Changes to an antibody Fv against a cyclic nucleotide-binding domain

The target was a cyclic nucleotide-binding domain-containing protein from Chloroflexota.

Target sequence: MSISIDLLKRVPLFANLEKDELAQIALICTEEKVSPNELVIEQNTTGTEMYIIADGSMDVFISGLNNSRSLVVLGRGQVIGEMALIDEGYRSASVRATNGEARLYRVESEDFYELCEKYNHIGYIVMRNLAVDVAFKLRHRNLAEL

Starting Fv, with heavy and light chains each numbered sequentially: VH: EVQLQESGPSLVKPSQTLSLTCSVTGDYITRFRRSWIRKFPGNKLEYMGYITTGGITLYHPSLKSRISITRDTSKNQYYLQLNSVTTEDTATYYCARITLKYWGQGTSVTVSS VL: DIVLTQSPATLSVTPGDSVSLSCRASQSISSRLHWYQQKSHESPRLLIKYASKLVSGIPSRFSGSGSGTDFTLSINSVETEDFGMYFCQQHKNELFTFGGGTKLEIK

Co-folded model of the target and the binder:
Amino acid sequence: MSISIDLLKRVPLFANLEKDELAQIALICTEEKVSPNELVIEQNTTGTEMYIIADGSMDVFISGLNNSRSLVVLGRGQVIGEMALIDEGYRSASVRATNGEARLYRVESEDFYELCEKYNHIGYIVMRNLAVDVAFKLRHRNLAEL
Amino acid sequence: EVQLQESGPSLVKPSQTLSLTCSVTGDYITRFRRSWIRKFPGNKLEYMGYITTGGITLYHPSLKSRISITRDTSKNQYYLQLNSVTTEDTATYYCARITLKYWGQGTSVTVSS
Amino acid sequence: DIVLTQSPATLSVTPGDSVSLSCRASQSISSRLHWYQQKSHESPRLLIKYASKLVSGIPSRFSGSGSGTDFTLSINSVETEDFGMYFCQQHKNELFTFGGGTKLEIK
């Protein structure tokens, strides 16, 4: 099923893209239904995909030997695993559906990079949006550590 | 056009080190996870391991003591080393991107006295 | 480790037949299964991603289905170019594994 342009417009990562550019991103999105409590991203693994939440809620959590701790619950229009668009490094947290079914759209980093080679403006805008987000989080992380 | 090409020896003696090169054109090796796969006589495929865009490696547990995957970004090449080979390492070796859309042609390696 | 069992090992058919190839996983892998074709003297070719997504450029006579532990690759009206080996591959975890393969051969 194709992701709606209206949903893509809600995704901050895709802010300032034109309608025809969002349509190109829609072509590389693949729907994935997720059962309640199903793990989608596992902490300390590498990954090549990000997800856009279309419906339901996703719990971002970290696990130690004997416990786990929820960091945030994300919903429609939010993304998980977007750092895969940068370097495919280790996942810093796990992500699972909450007590309800969730509907996601998966984007593979390879498909995204190929799209950006064809449409350089998409690549520029998305990477700029990522850089702004990372800069914001870095500044606020430093302030929180004071 | 993305192309991957394996190169290296076709014959290696037991106990020696197998060294293979994957040369990549039309693509930068740091943009995608890069992997090595082998196909044994009898058509069994084994995923050997990969190197991520950030340089993190993962190896099949059965090979972990013998395998090394490295890269040279200035040459746009990545490499397989497999130490202490035996006749059971005789296979066709492929380099590929992890999503396996692009594969090299394969290079046949025989381990024999 | 996640073991993938493909059946049958060999499937002999006449061009024009429709066939189904099975891949069973030893534990749930959701939809994280790819299907590959490998003809003699060629590199493997990706046919189906995530159990059911047909790769661009692959003929529509190929389709995939399944989730959890049981997966099927279907070929509607086999053509002479379809004979060869078919492999499933799980990508649920970092220890990627392949099934043993199904040989599709002319009867």
């Amino acid at each position: 099923m194709s992701i709606s342009i209206d949903l893509l417009k809600r995704v901050p990562l895709f802010a300032n893209l034109e309608k025809d550019e969002l349509a190109q991103i829609a072509l590389i999105c693949t729907e994935e239904k997720v059962s309640p409590n199903e793990l989608v991203i596992e902490q300390n693994t590498t990954g090549t995909e990000m997800y856009i939440i279309a419906d339901g809620s996703m719990d971002v959590f970290i696990s130690g030997l004997n416990n786990s701790r929820s960091l945030v619950v994300l919903g429609r229009g939010q993304v998980i695993g977007e750092m895969a668009l940068i370097d495919e490094g280790y996942r810093s947290a796990s992500v699972r559906a909450t007590n309800g079914e969730a509907r996601l759209y998966r984007v593979e980093s390879e498909d995204f990079y190929e799209l950006c080679e064809k449409y350089n403006h998409i690549g520029y805008i998305v990477m700029r949006n990522l850089a702004v987000d990372v800069a914001f989080k870095l500044r606020h992380r430093n302030l929180a550590e004071l | 056009e993305v192309q991957l090409q394996e190169s290296g020896p076709s014959l290696v003696k037991p106990s020696q080190t197998l060294s293979l090169t994957c040369s990549v054109t039309g693509d930068y090796i740091t943009r995608f996870r890069r992997s090595w796969i082998r196909k044994f006589p009898g058509n069994k495929l084994e995923y050997m391991g990969y190197i991520t865009t950030g340089g993190i490696t993962l190896y099949h547990p059965s090979l972990k003591s013998r395998i090394s995957i490295t890269r040279d970004t200035s040459k746009n090449q990545y490499y397989l080393q497999l130490n202490s080979v035996t006749t059971e390492d005789t296979a066709t070796y492929y380099c590929a991107r992890i999503t396996l859309k692009y594969w090299g042609q394969g290079t046949s390696v025989t381990v024999s006295s | 480790d996640i073991v993938l069992t493909q059946s049958p090992a060999t499937l002999s058919v006449t061009p024009g037949d429709s066939v189904s190839l099975s891949c069973r996983a030893s534990q749930s892998i959701s939809s994280r299964l790819h299907w590959y074709q490998q003809k003699s003297h060629e590199s493997p070719r990706l046919l189906i991603k995530y159990a059911s997504k047909l790769v661009s450029g692959i003929p529509s006579r190929f389709s995939g289905s399944g989730s959890g532990t049981d997966f099927t690759l279907s070929i509607n009206s086999v053509e002479t170019e379809d004979f060869g080996m078919y492999f499933c591959q799980q990508h649920k975890n970092e220890l990627f594994t392949f099934g043993g393969g199904t040989k599709l051969e002319i009867k």

All structures and binding effects here came from model predictions, and experiments might show something different.

The first mutant carried heavy F32->Y in CDR-H1. Next to the running best, then the starting design, it was predicted to bind about equally well. Tyrosine kept phenylalanine's packing against target E110 and Y113 and also reached E114, but the added hydroxyl brought no evident benefit. The change was not kept.

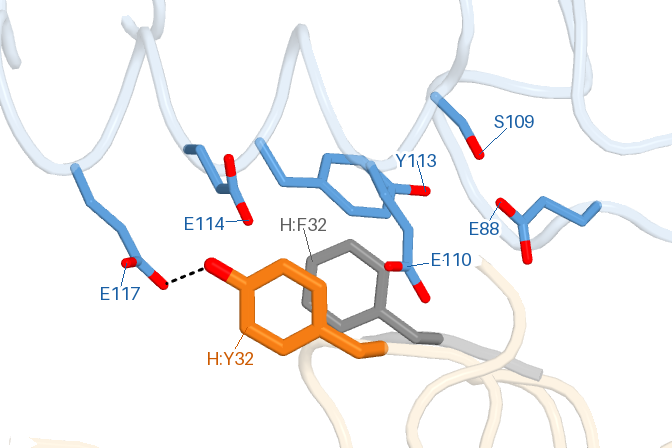
Heavy F32->Y near target E110, Y113 and E114, with the old side chain gray, the new one orange and target residues blue. Dashes in these pictures mark polar contacts in a single prediction; the description keeps to bonds found in a majority of the models.

With heavy T52->N in CDR-H2 and light Y50->R in CDR-L2, predicted binding stayed put. Heavy N52 left target T46 and hydrogen-bonded to the E88 backbone. Light R50 traded tyrosine's hydrogen bonds to target R106 and E108 for one to T30 and a salt bridge with D111, while bringing its positive charge close to R106. Gains and costs may have cancelled, and neither change was kept.

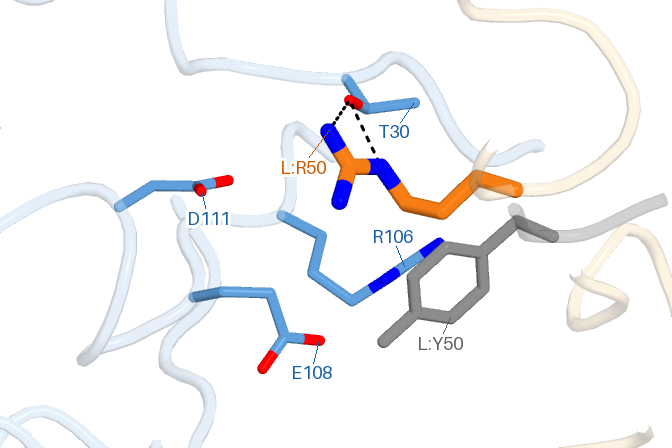
Light Y50->R among target T30, R106, E108 and D111.

For heavy T99->S in CDR-H3 with light S31->N in CDR-L1, the computed result was essentially unaltered binding. Serine retained threonine's hydroxyl and its hydrogen bond to target E110, while light position 31 only grazed the target in either form. The starting design remained the running best.

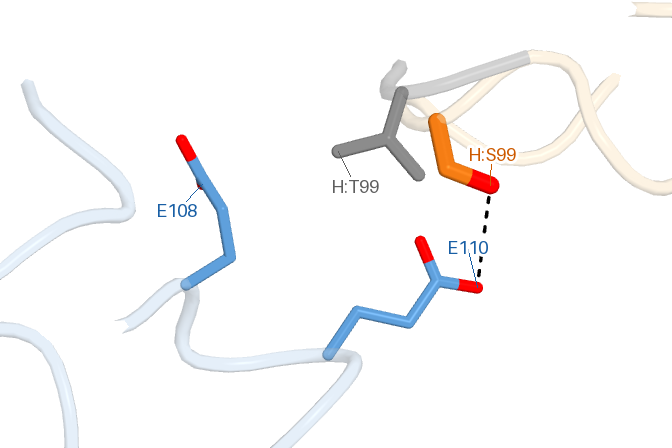
Heavy T99->S beside target E108 and E110.

Next to the running best, the mutant with heavy R33->H in CDR-H1 and heavy T53->N in CDR-H2 was predicted to bind far worse. Heavy R33 had hydrogen-bonded to target T46 and, through its own backbone, to E88; heavy T53 had bonded to the target D87 backbone. The mutant could not be placed reliably, so its contacts were unknown. Removing a positive charge beside an acidic loop was a plausible cause, but neither change was tested alone. Both were dropped.

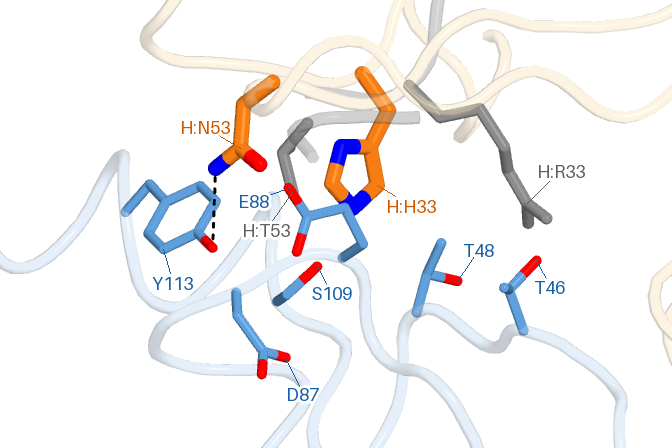
Heavy R33->H and T53->N with target T46, D87 and E88.

On changing heavy R97->H in CDR-H3, predicted binding went down sharply. Arginine had formed salt bridges with E110 and E114 on a target helix. Histidine, shorter and mostly uncharged, probably could not serve both acids, although no dependable structure emerged to confirm this. Arginine stayed.

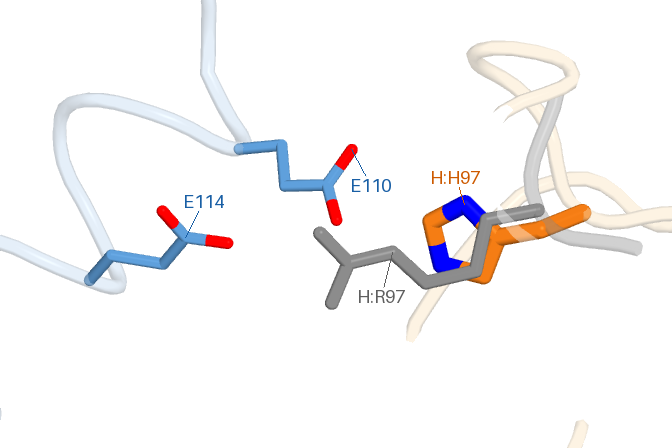
Heavy R97->H with target E110 and E114.

The computation for heavy T53->Y and G54->S, both in CDR-H2, gave tighter binding. Tyrosine still lay against target D87 but lost threonine's hydrogen bond to its backbone. Glycine had only brushed D87, and serine made no lasting contact. Nearby, heavy R33 gained a salt bridge with target E88. The changed residues' own contacts did not explain the gain, which may have been indirect. This pair became the running best.

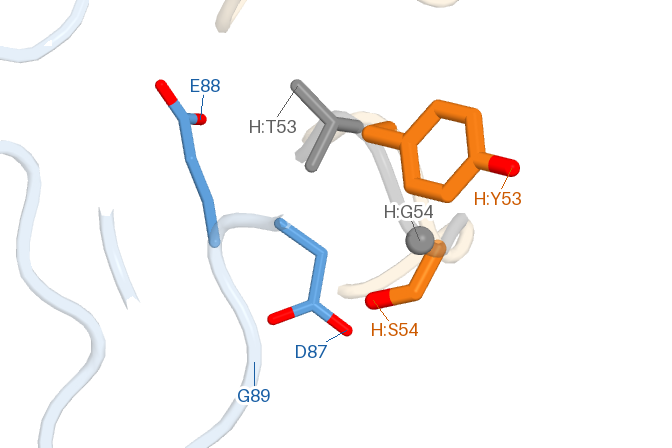
Heavy T53->Y and G54->S beside target D87, E88 and G89.

Compared with that running best, the heavy I98->Q mutant in CDR-H3 was predicted to bind better. Glutamine preserved isoleucine's packing against target T48 and E110 and added hydrogen bonds to E108 and S109. An amide apparently suited this polar patch better than a hydrocarbon did. Among other shifts, heavy S54 now bonded to the target E88 backbone. The change was carried forward.

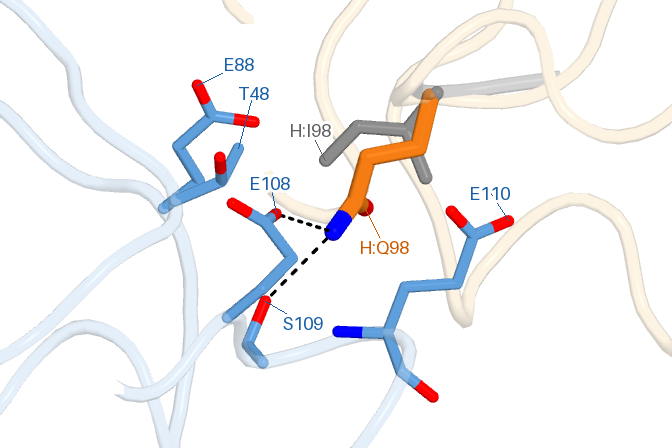
Heavy I98->Q among target T48, E108, S109 and E110.

With heavy F32->P in CDR-H1, modelled binding went down. Proline still touched target E110 but lost the contact with Y113 that both phenylalanine and tyrosine had made. Its small ring probably fell short, and its constrained backbone may also have disturbed the loop. Phenylalanine was retained.

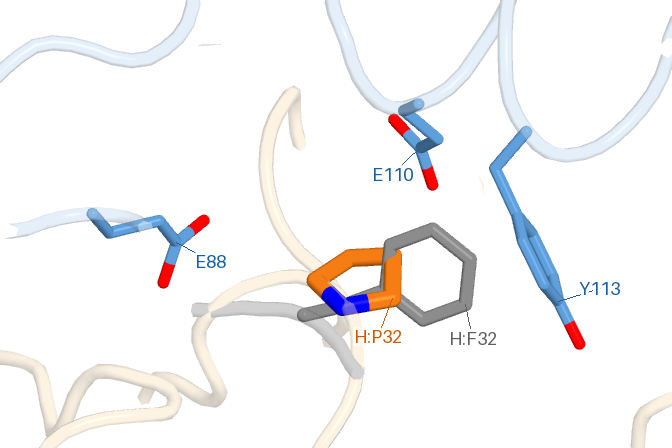
Heavy F32->P near target E110 and Y113.

For heavy Q98->K in CDR-H3 with light H91->Q in CDR-L3, the computed result was weaker binding. Lysine formed a salt bridge with target E108 but gave up glutamine's hydrogen bond to S109 and its packing against E110. Light Q91 bonded to target E108, where histidine had made no regular contact. Charge pairing may have been a poor substitute for the amide's fit, though the light change could also have contributed. Neither was kept.

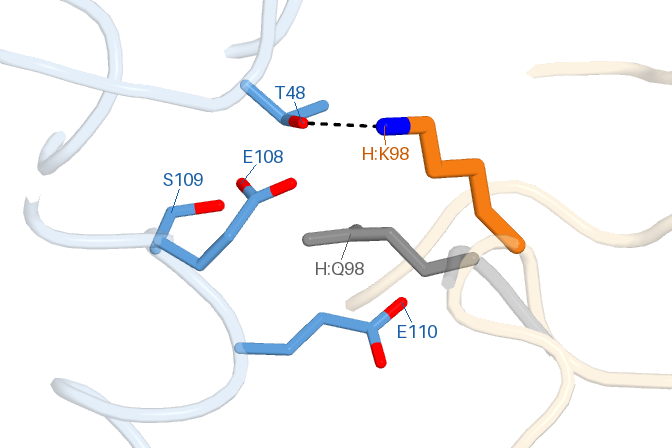
Heavy Q98->K among target T48, E108, S109 and E110.

Next to the running best, the mutant with heavy Q98->S and light Y50->Q was expected to bind worse. Serine seemed too short for the site: it only skimmed the target and lost the hydrogen bonds to E108 and S109. Light Q50 stayed against target T30 but no longer covered R106. Either loss could have mattered, and the pair was discarded.

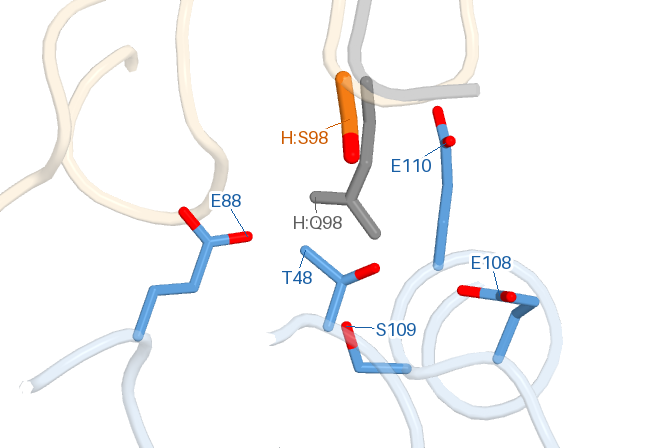
Heavy Q98->S with target T48, E108, S109 and E110.

After the framework change light K49->Q, predicted binding stayed about where it was. The salt bridge with target D111 disappeared, and glutamine found no stable partner, while light Y50 gained a hydrogen bond to target E49. The bridge therefore looked dispensable. The running best did not change.

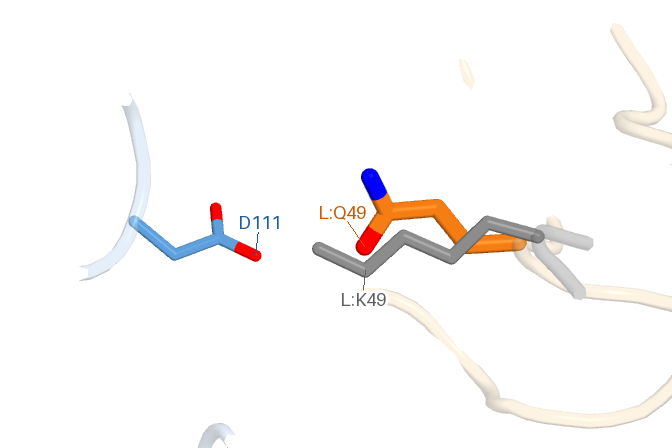
Light K49->Q beside target D111.

The computation for heavy R97->N in CDR-H3 with light S31->H in CDR-L1 gave much weaker binding. Asparagine hydrogen-bonded to target E110, but the salt bridges with E110 and E114 were gone. Light position 31 remained at the fringe of the interface. Together with the heavy R97->H result, this pointed to the lost arginine as the likelier cause. Both changes were dropped.

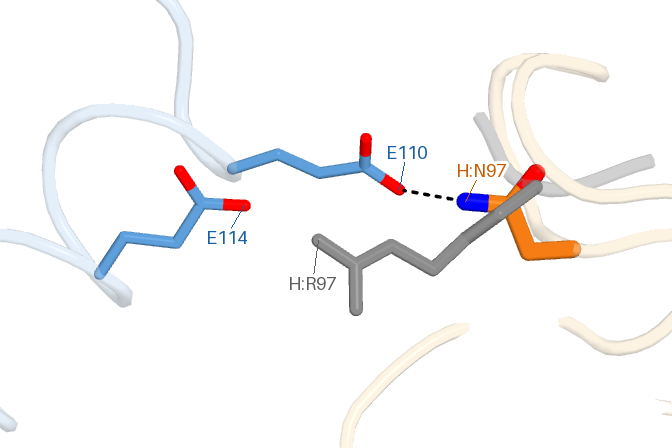
Heavy R97->N with target E110 and E114.

Against the running best, the light K92->N mutant in CDR-L3 was predicted to bind about as well. Lysine's salt bridge with target E38 was lost, and asparagine made no consistent contact. That bridge probably contributed little, or rearrangements around target E88 offset its loss. Lysine stayed.

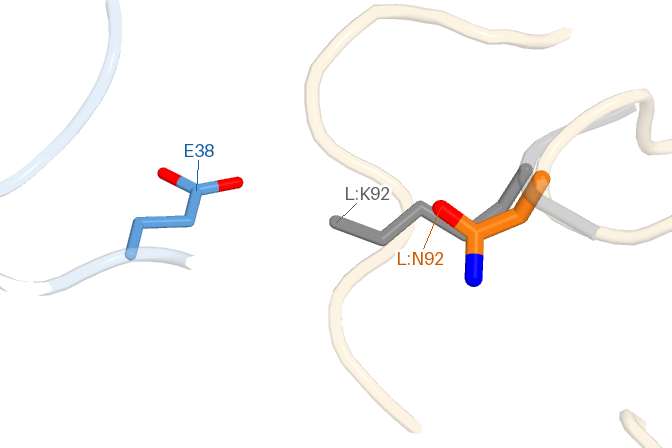
Light K92->N beside target E38.

With heavy R31->L and F32->L in CDR-H1, modelled binding held roughly steady. Heavy L31 lost arginine's salt bridge with target E117 and hydrogen bond to Y113, but both leucines rested against Y113, and heavy L32 still met target E110. Read alongside tyrosine and proline, this suggested that heavy position 32 needed enough bulk to reach Y113, aromatic or not. The pair was not adopted.

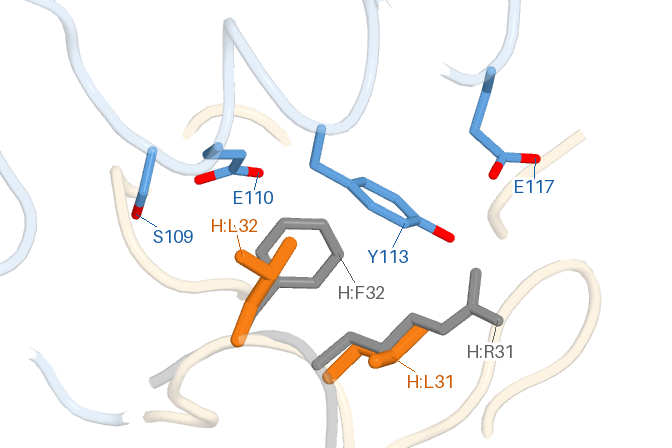
Heavy R31->L and F32->L near target E110, Y113 and E117.

For heavy Y53->T in CDR-H2 with light K49->N in the framework, the computed result was tighter binding. Tyrosine had by then been bonding to the backbones of target D87 and E88. The restored threonine kept the E88 bond and the packing against D87, and heavy T52 gained a bond to the E88 backbone. Light N49 lost the salt bridge with target D111, as glutamine had without benefit. The contacts gave no clear explanation, and neither change could be credited alone. Both were kept.

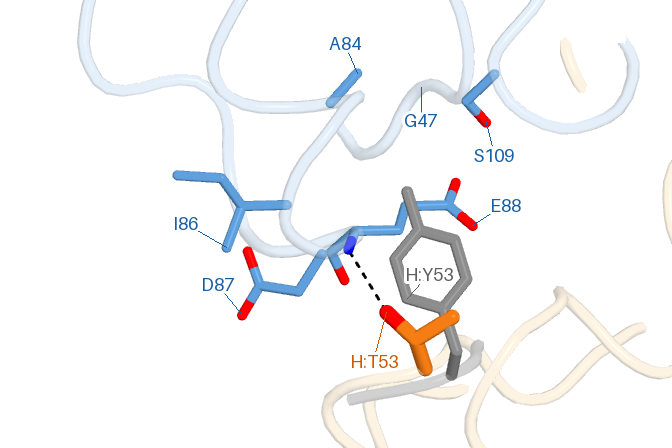
Heavy Y53->T near target I86, D87 and E88.

That mutant was the overall best, predicted to bind far better than the starting design. It differed from the start by heavy G54->S, heavy I98->Q and light K49->N.

Final sequence: VH: EVQLQESGPSLVKPSQTLSLTCSVTGDYITRFRRSWIRKFPGNKLEYMGYITTSGITLYHPSLKSRISITRDTSKNQYYLQLNSVTTEDTATYYCARQTLKYWGQGTSVTVSS VL: DIVLTQSPATLSVTPGDSVSLSCRASQSISSRLHWYQQKSHESPRLLINYASKLVSGIPSRFSGSGSGTDFTLSINSVETEDFGMYFCQQHKNELFTFGGGTKLEIK

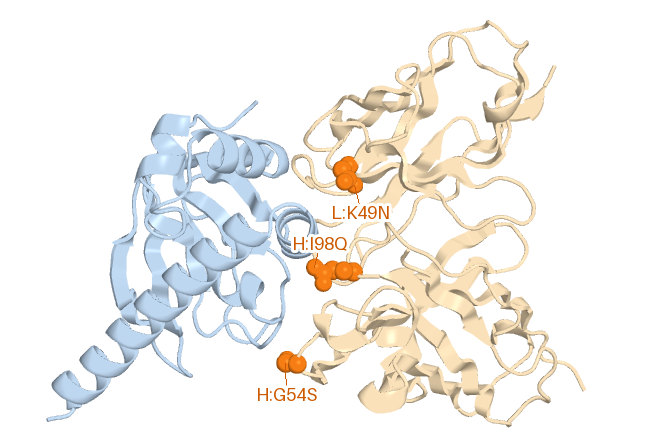
The final complex, with the target pale blue, the binder pale orange and side chains that differ from the start as orange spheres.

Against this acidic surface, the predictions favored a long, positive side chain at heavy 97, pairing with target E110 and E114, and a glutamine at heavy 98, bonding to target E108 and S109. They favored an aromatic or bulky aliphatic residue at heavy 32 to cover target Y113. The best design met the target's D87 and E88 loop with heavy R33 and small hydroxyl side chains at heavy 52 to 54, though their separate contributions were not established.

Salt bridges were not equally valuable: those from heavy R31, light K49 and light K92 could go with little predicted cost. The changes to avoid were shorter, neutral residues at heavy 97 and proline at heavy 32. Less certainly, because each came with a second change, the predictions also argued against histidine at heavy 33 and lysine or serine at heavy 98.